Designing a minibinder against UPF0340 protein TTE0860

The binder covers a surface of strands and loops near the C-terminus of the bacterial UPF0340 protein TTE0860. Valine, leucine and proline side chains make much of it hydrophobic, and polar groups lie along its edge. All structures and binding effects described here come from computation, and none has been measured.

Target sequence: MDLKEISKQTEEVIEELLDIANLKPGSLFVLGGSTSEILGKKVGTAGSLDVAKAVVDPILEAIHKRGLYLAVQGCEHINRALLVEEEAKDKYGLEEVNVIPHEHAGGSIQTYAYQQFKNPVMVENLKGLGHAGLDIGLVLIGMHLRPVVVPVRLSRNKIGEATIVAARTRPKMVGGERARYKKL

Starting binder, 70 residues: GNYYLDEEYLLKEAIEVISEYLPGVSKDLIEEKAKEYVKNYIDFIKSTGIYQNIDFFVLLAAAVLRNELD

Predicted structure:
């Protein structure tokens, strides 16, 4: 496994995505990912946390550069609870839960990210307040996003062996035939 | 929440997502895949009871199709 190549791919993906999404500072960005999908069908070996580092480090850098908050989804073994900074929990009014991720309940990406956060907390869900997101390995992050999801077609469609999906969101259009959506 | 779903609405959403994400794919294939993806979505909701965003669910399936077409 070439960790430098995984990190380069991740950096290219997240920079392209965040440039397209053009999120305001303080926005909430959702990451869900699977190191086993990145590695492919290989049985887990020493280095799952090394793969997690190769993914999380460039994402955190891109997030922090833009003044965003990162939310990292855990696996189903902990009900997909999300890691956020305490400041983001307070800003968005999220419900804290009692669990600490590890490689076999939370997964390697969330476990590594937890160690990198300044004031890590786990929350039950995001109340559908996620503004944009990246899904690495088809782990299903859509429930965390705002209701109207807009595809983001990136230059590449994989990180390692994992299929990626990128999305942004927009305000829901309300009303019908008589409604106005443009200023006159 | 509300799991009773309007299949006609879901098909419309699926076609829109697939068309936007895969702009070189024929109308016939888009409609075929939209029916498949909506069925899978409904089955997922019924079996799990867990809300999923239809647009994102369809986008995941379309991303897999993109890999197959490339």
């Amino acid at each position: 496994m070439d960790l430098k190549e995984i990190s380069k791919q991740t950096e290219e993906v997240i920079e392209e995505l965040l440039d397209i999404a053009n999120l305001k500072p303080g926005s909430l960005f959702v990451l869900g990912g699977s190191t086993s999908e990145i590695l492919g069908k290989k049985v887990g070996t020493a280095g799952s946390l090394d793969v997690a580092k190769a993914v999380v480090d460039p994402i955190l850098e891109a997030i922090h550069k833009r003044g965003l908050y990162l939310a990292v989804q855990g696996c189903e073994h902990i009900n997909r609870a999300l890691l956020v900074e305490e400041e983001a929990k307070d800003k968005y009014g999220l419900e804290e839960v009692n669990v600490i991720p590890h490689e076999h309940a939370g997964g390697s990406i969330q476990t590594y990210a937890y160690q990198q956060f300044k004031n890590p907390v786990m929350v039950e869900n995001l109340k559908g307040l996620g503004h944009a997101g990246l899904d690495i390995g088809l782990v299903l992050i859509g429930m965390h996003l705002r209701p109207v999801v807009v595809p983001v077609r990136l230059s590449r469609n994989k990180i390692g062996e994992a299929t990626i999906v990128a999305a942004r969101t927009r305000p829901k259009m309300v009303g019908g035939e008589r409604a106005r959506y443009k200023k006159l | 929440g509300n799991y009773y779903l309007d299949e006609e609405y879901l098909l419309k959403e699926a076609i829109e997502v697939i068309s936007e994400y895969l702009p070189g794919v024929s109308k016939d294939l888009i409609e075929e895949k939209a029916k498949e993806y909506v069925k899978n979505y409904i089955d997922f909701i019924k079996s799990t009871g867990i809300y999923q965003n239809i647009d994102f669910f369809v986008l995941l399936a379309a991303a897999v199709l993109r890999n197959e077409l490339d």

The binder's third helix supplies most of the starting interface. Its Phe56, Leu59 and Leu60 cover hydrophobic ground around target Val165, while its Arg66 and Asn67 reach the area around target Asn157. From the first helix, binder Glu20 and Tyr21 rest on target Pro151. Each variant is made from the best design so far and compared with it.

1. What does p.Arg66Thr do near the end of the third helix? Prediction: Computed binding drops sharply. Binder Arg66 lies against target Arg153 and Asn157 and hydrogen-bonds to the backbone of target Leu154. Threonine removes the pairing of like charges, but it is short, branched near the backbone and less suited to a helix. Lost reach or a weakened helix may be responsible, though the variant has no reliable pose to inspect.

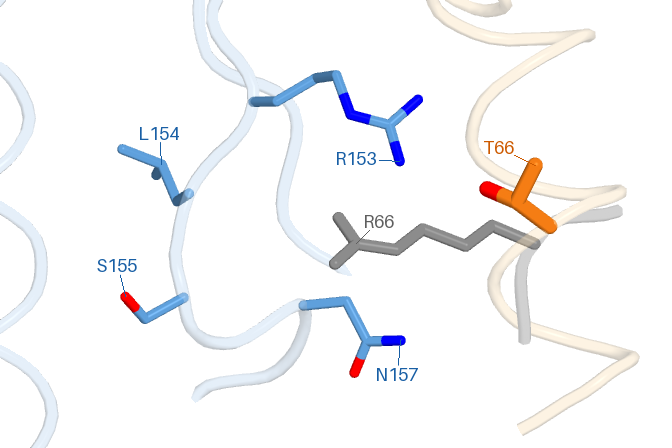
The p.Arg66Thr site, with the old side chain in gray, the new one in orange, and target Arg153, Leu154, Ser155 and Asn157 in blue. In every panel, a dashed line is a polar contact in that particular model; the discussion ignores those that don't recur across predictions.

2. How does p.Arg66Gln fare at the same position? Prediction: It is predicted to be tolerated, with no clear gain, so the starting design stays. Glutamine only grazes target Arg153 and Asn157 and lacks the bond to Leu154, while binder Asp55 gains contact with target Val149. Arginine's contacts thus appear dispensable, which suggests that threonine's shape is the trouble in the previous variant.

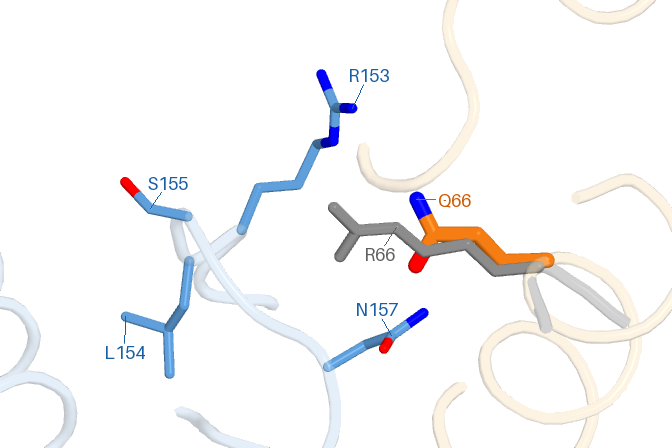
Substitution p.Arg66Gln beside target Arg153, Leu154, Ser155 and Asn157.

3. What follows from p.Leu59Phe in the third helix? Prediction: The variant is predicted to bind far worse. Binder Leu59 fits against target Pro151 and Val165, and with phenylalanine no dependable binding arrangement emerges. Both side chains are hydrophobic, so the likely difficulty is fitting a larger, rigid ring into leucine's space.

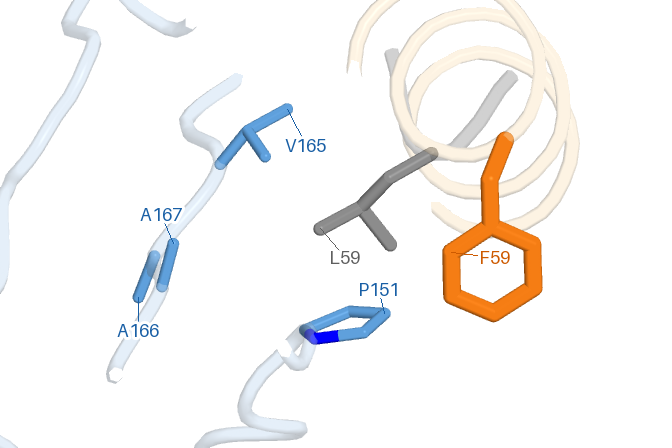
Substitution p.Leu59Phe with target Pro151, Val165, Ala166 and Ala167.

4. How does the first helix respond to p.Tyr21Asn? Prediction: The predicted effect is strongly negative. Binder Tyr21 lies on target Pro151 and Arg153, and its backbone hydrogen-bonds to that arginine. The variant cannot be placed with confidence. Asparagine has the same backbone groups, but its small polar side chain probably cannot replace the broad face of the ring.

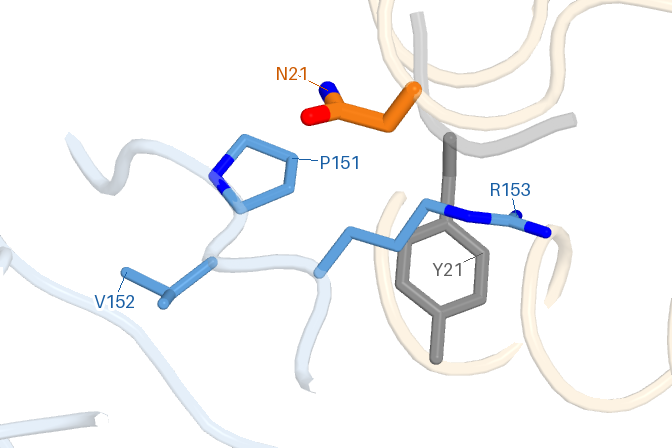
Variant p.Tyr21Asn laid onto the earlier design's pose, with target Pro151, Val152 and Arg153.

5. Does p.Asp70Gln, at the binder's last residue, make a difference? Prediction: Computed binding stays about level, and the substitution is not kept. Glutamine hydrogen-bonds to target Asn157 as aspartate does, so the negative charge seems unnecessary. Elsewhere, binder Asp55 comes against target Val149, and binder Arg66 loses its packing against target Arg153.

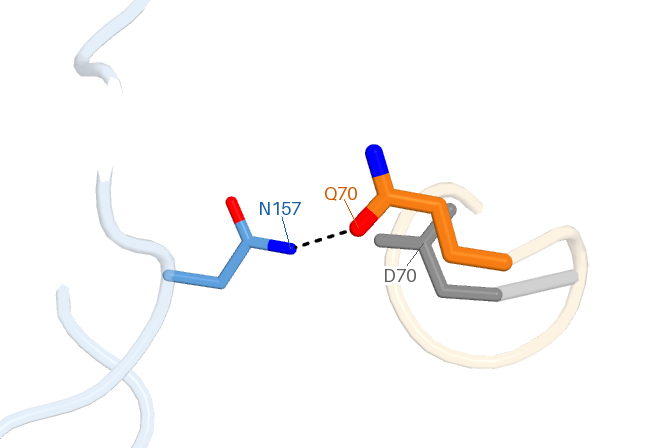
Substitution p.Asp70Gln next to target Asn157.

6. What happens with p.Ala63Arg in the third helix? Prediction: The variant comes out far behind in the prediction. Binder Ala63 only brushes target Thr163, Ile164 and Val165, but light contact need not mean spare room. Arginine yields no trustworthy pose, perhaps because a long, charged side chain cannot fit where the helix faces this strand.

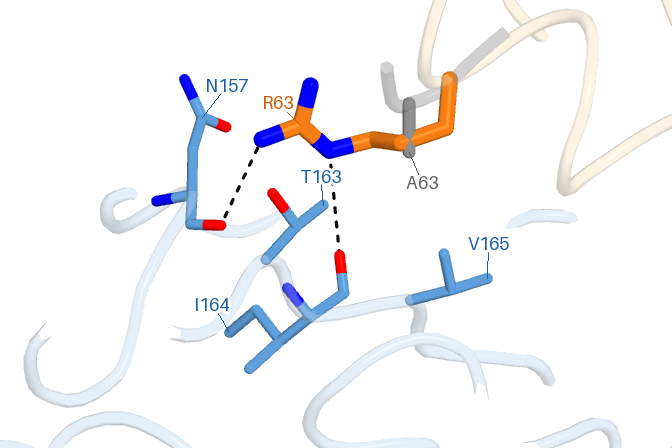
Substitution p.Ala63Arg with target Asn157, Thr163, Ile164 and Val165.

7. And what of an uncharged residue there, with p.Ala63Trp? Prediction: This is also predicted to be severely damaging. Alanine's light contact with target Thr163, Ile164 and Val165 again gives way to an uncertain placement. Arginine and tryptophan differ in chemistry but are both large, which points to size as the shared problem.

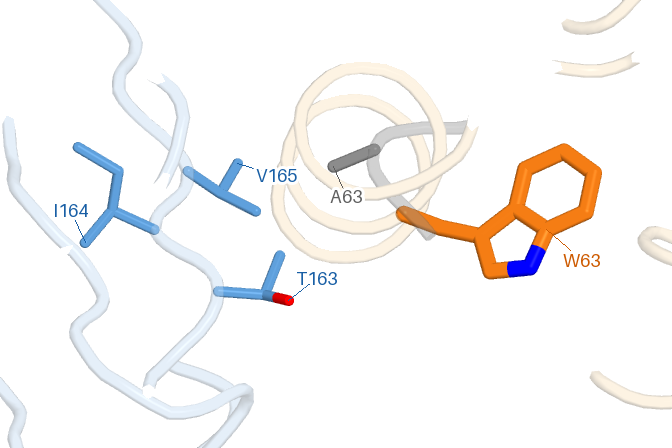
Variant p.Ala63Trp laid onto the earlier design's pose, with target Thr163, Ile164 and Val165.

8. What is the effect of p.Tyr51Phe in the loop before the third helix? Prediction: The predicted effect is roughly neutral, and tyrosine stays. Binder Tyr51 leans on target Met143, whereas phenylalanine scarcely reaches it. Neither the hydroxyl group nor a snug contact here seems to contribute much.

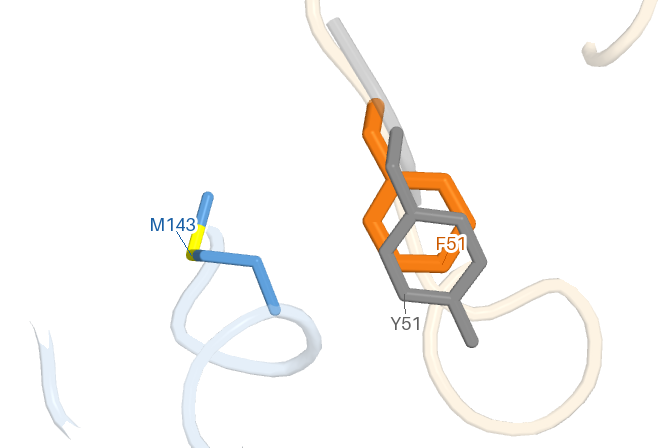
Substitution p.Tyr51Phe beside target Met143.

9. How does p.Leu22Ile play out just after the first helix? Prediction: Computed binding goes down. Binder Leu22 makes glancing contact with target Arg153, while isoleucine has no consistent target contact, and binder Glu20 comes away from target Pro151. Moving the side-chain branch nearer the backbone may shift this loop and the adjoining helix end.

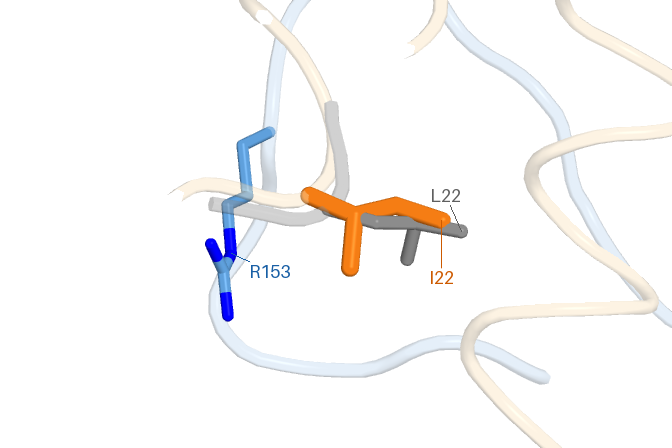
Substitution p.Leu22Ile near target Arg153.

10. What does removing a hydroxyl group with p.Tyr21Phe do? Prediction: The variant is predicted to bind better and becomes the best design so far. Phenylalanine keeps the packing against target Pro151 and Arg153, along with the backbone hydrogen bond. Binder Pro23 now meets target Arg153 and binder Asp55 meets target Val149, while binder Arg66 loses its packing against target Arg153 and its bond to Leu154. The ring appears to be the useful part, and it may settle more favorably without the hydroxyl, though these mixed shifts single out no cause.

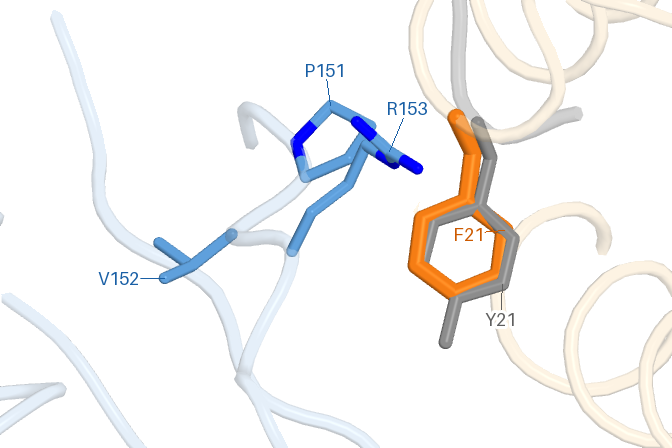
Substitution p.Tyr21Phe against target Pro151, Val152 and Arg153.

11. With Phe21 in place, what comes of p.Leu60Ala in the third helix? Prediction: Computed binding goes up greatly, and this substitution is carried forward too. Binder Leu60 presses on target Leu138, Leu140 and Val165, which alanine only skims. Meanwhile binder Gln52 settles against target Gly142 and hydrogen-bonds to the backbones of Gly142 and Met143, although binder Pro23 leaves target Arg153. A plausible reading is that leucine props the helix away from the surface, and the smaller residue lets the preceding loop engage.

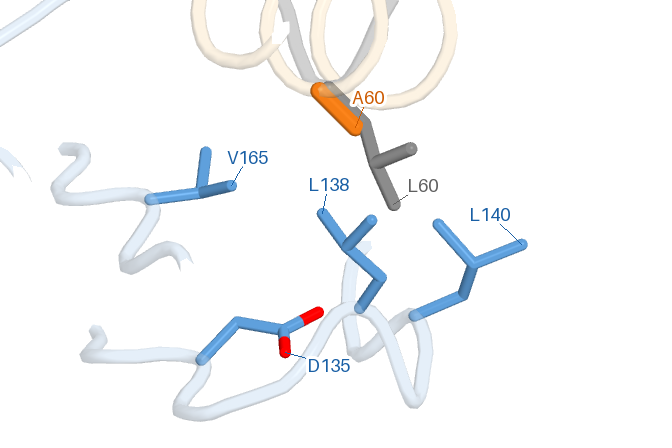
Substitution p.Leu60Ala with target Asp135, Leu138, Leu140 and Val165.

12. How does p.Phe56Gln affect the design carrying Phe21 and Ala60? Prediction: It is predicted to bind much worse. Binder Phe56 sits among target Asp135, Leu140, Ile141, Gly142, Leu145, Val149, Val165 and Ala167, a mostly hydrophobic pocket. No convincing pose is found with glutamine, whose flexible, polar side chain probably fills that space poorly and is costly to bury.

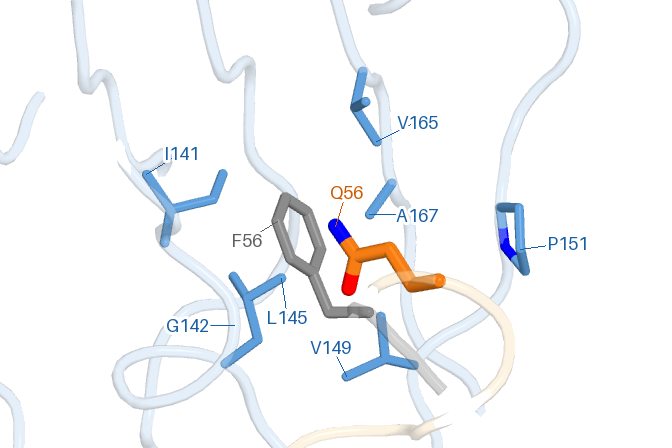
Substitution p.Phe56Gln among target Ile141, Gly142, Leu145, Val149, Pro151, Val165 and Ala167.

13. What does a larger ring bring in p.Phe21Trp? Prediction: The predicted effect is large and negative. Tryptophan retains phenylalanine's contacts and adds target Val152, and binder Phe44 and Phe57 reach target Leu140. However, binder Glu20 leaves target Pro151, binder Tyr51 leaves target Met143, and binder Asp55 loses a hydrogen bond to the backbone of target Val149. The extra bulk may tilt the whole binder, so that added local contact costs fit elsewhere.

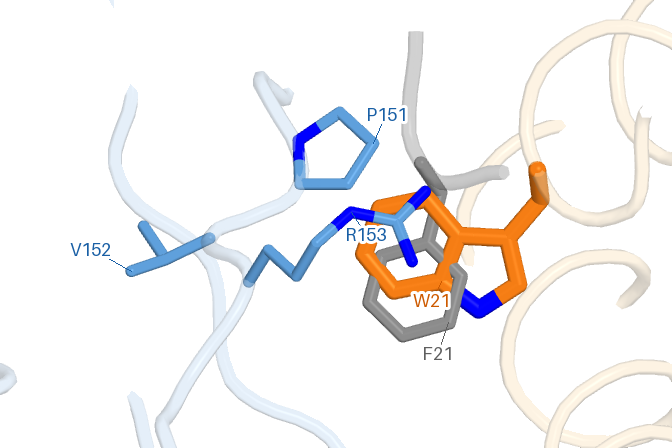
Substitution p.Phe21Trp against target Pro151, Val152 and Arg153.

14. How does p.Asp70Ser fare at the end of the chain? Prediction: It comes out about even in the prediction and is not adopted. Aspartate's hydrogen bond to target Asn157 dwindles to a faint contact. Binder Phe57 and Val64 pick up target Leu140 and Leu138 respectively, while binder Asn53 parts from target Val149. The terminal hydrogen bond seems either minor or easily compensated.

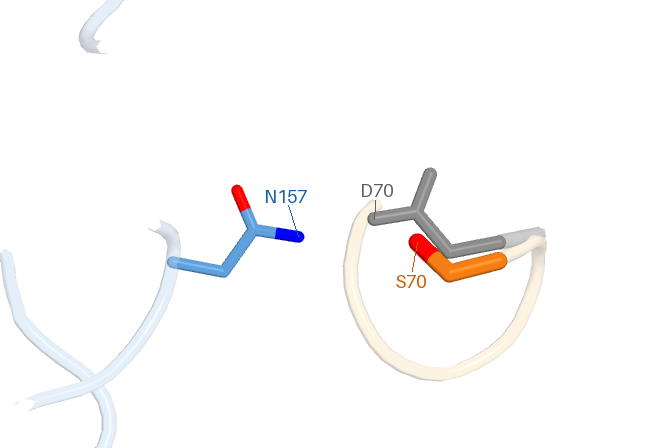
Substitution p.Asp70Ser next to target Asn157.

15. What happens when p.Phe56His changes the ring early in the third helix? Prediction: The change is predicted to be tolerated, without advantage, so Phe56 stays. Histidine keeps target Asp135, Leu140, Ile141, Gly142 and Val165 but not Leu145, Val149 or Ala167. Binder Gln52 trades its contacts with target Gly142 and Met143 for packing against Leu140. Set beside the glutamine result, this suggests that a flat aromatic ring matters more here than strict hydrophobicity.

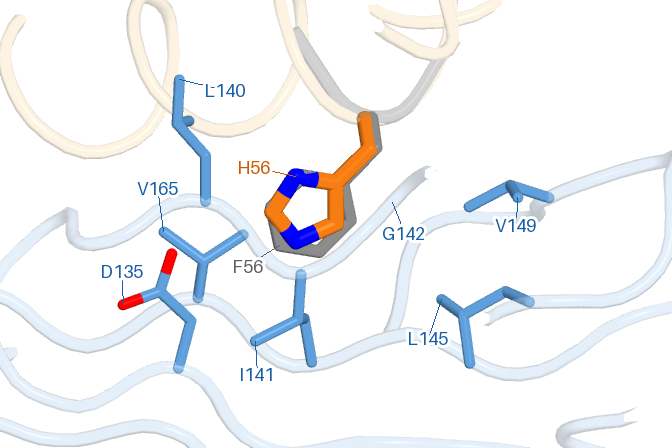
Substitution p.Phe56His among target Asp135, Leu140, Ile141, Gly142, Leu145, Val149 and Val165.

16. What is the result of p.Phe21Asn in the design with Ala60? Prediction: Computed binding falls steeply. Asparagine keeps the backbone hydrogen bond to target Arg153 but loses the ring's packing against Pro151 and Arg153. Binder Glu20 and Arg66 also stop packing against those two residues respectively, and binder Asp55 loses its bond to target Val149. The backbone bond at position 21 appears insufficient without a ring.

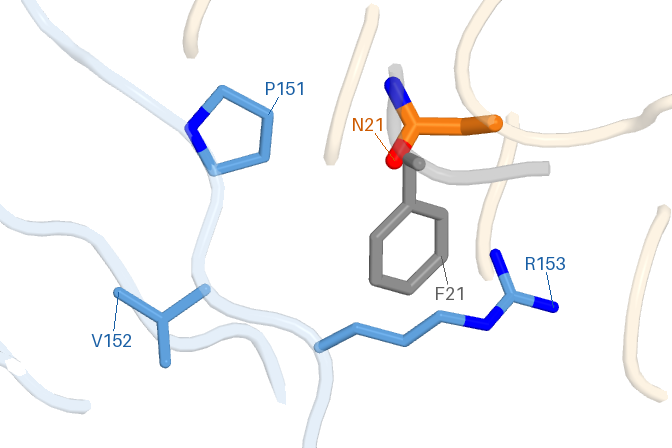
Substitution p.Phe21Asn with target Pro151, Val152 and Arg153.

The best design overall is p.Tyr21Phe + p.Leu60Ala. It is predicted to bind far better than the start, and its interface is modelled with confidence.

Final sequence: GNYYLDEEYLLKEAIEVISEFLPGVSKDLIEEKAKEYVKNYIDFIKSTGIYQNIDFFVLAAAAVLRNELD

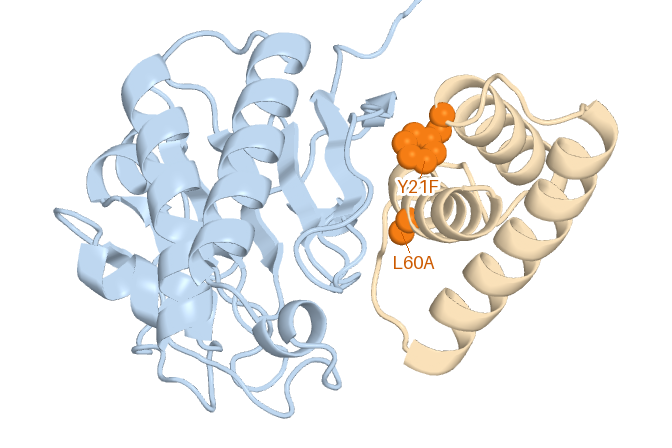
The whole final complex, with the target in pale blue, the binder in pale orange, and the changed side chains, Phe21 and Ala60, as orange spheres.

On this target, the predictions favor three closely fitted binder side chains. Position 56 needs a ring, phenylalanine or histidine, in the pocket by target Ile141 and Val165. Position 59 suits leucine against target Pro151 and Val165. Position 21 does best with phenylalanine over target Pro151 and Arg153, with leucine preferred to isoleucine next door at 22. Alanine is favored at binder positions 60 and 63, probably because it lets the helix lie close.

Around this core, binder Gln52, Asn53 and Asp55 hydrogen-bond to the target backbone, and binder Asn67 to target Asn157 and Thr163, though no variant tests them directly. Binder positions 51 and 70 accept the changes tried, and 66 accepts glutamine. The predictions argue against added bulk at 59, 60 and 63, tryptophan at 21, threonine at 66, and an amide side chain in place of the ring at 21 or 56.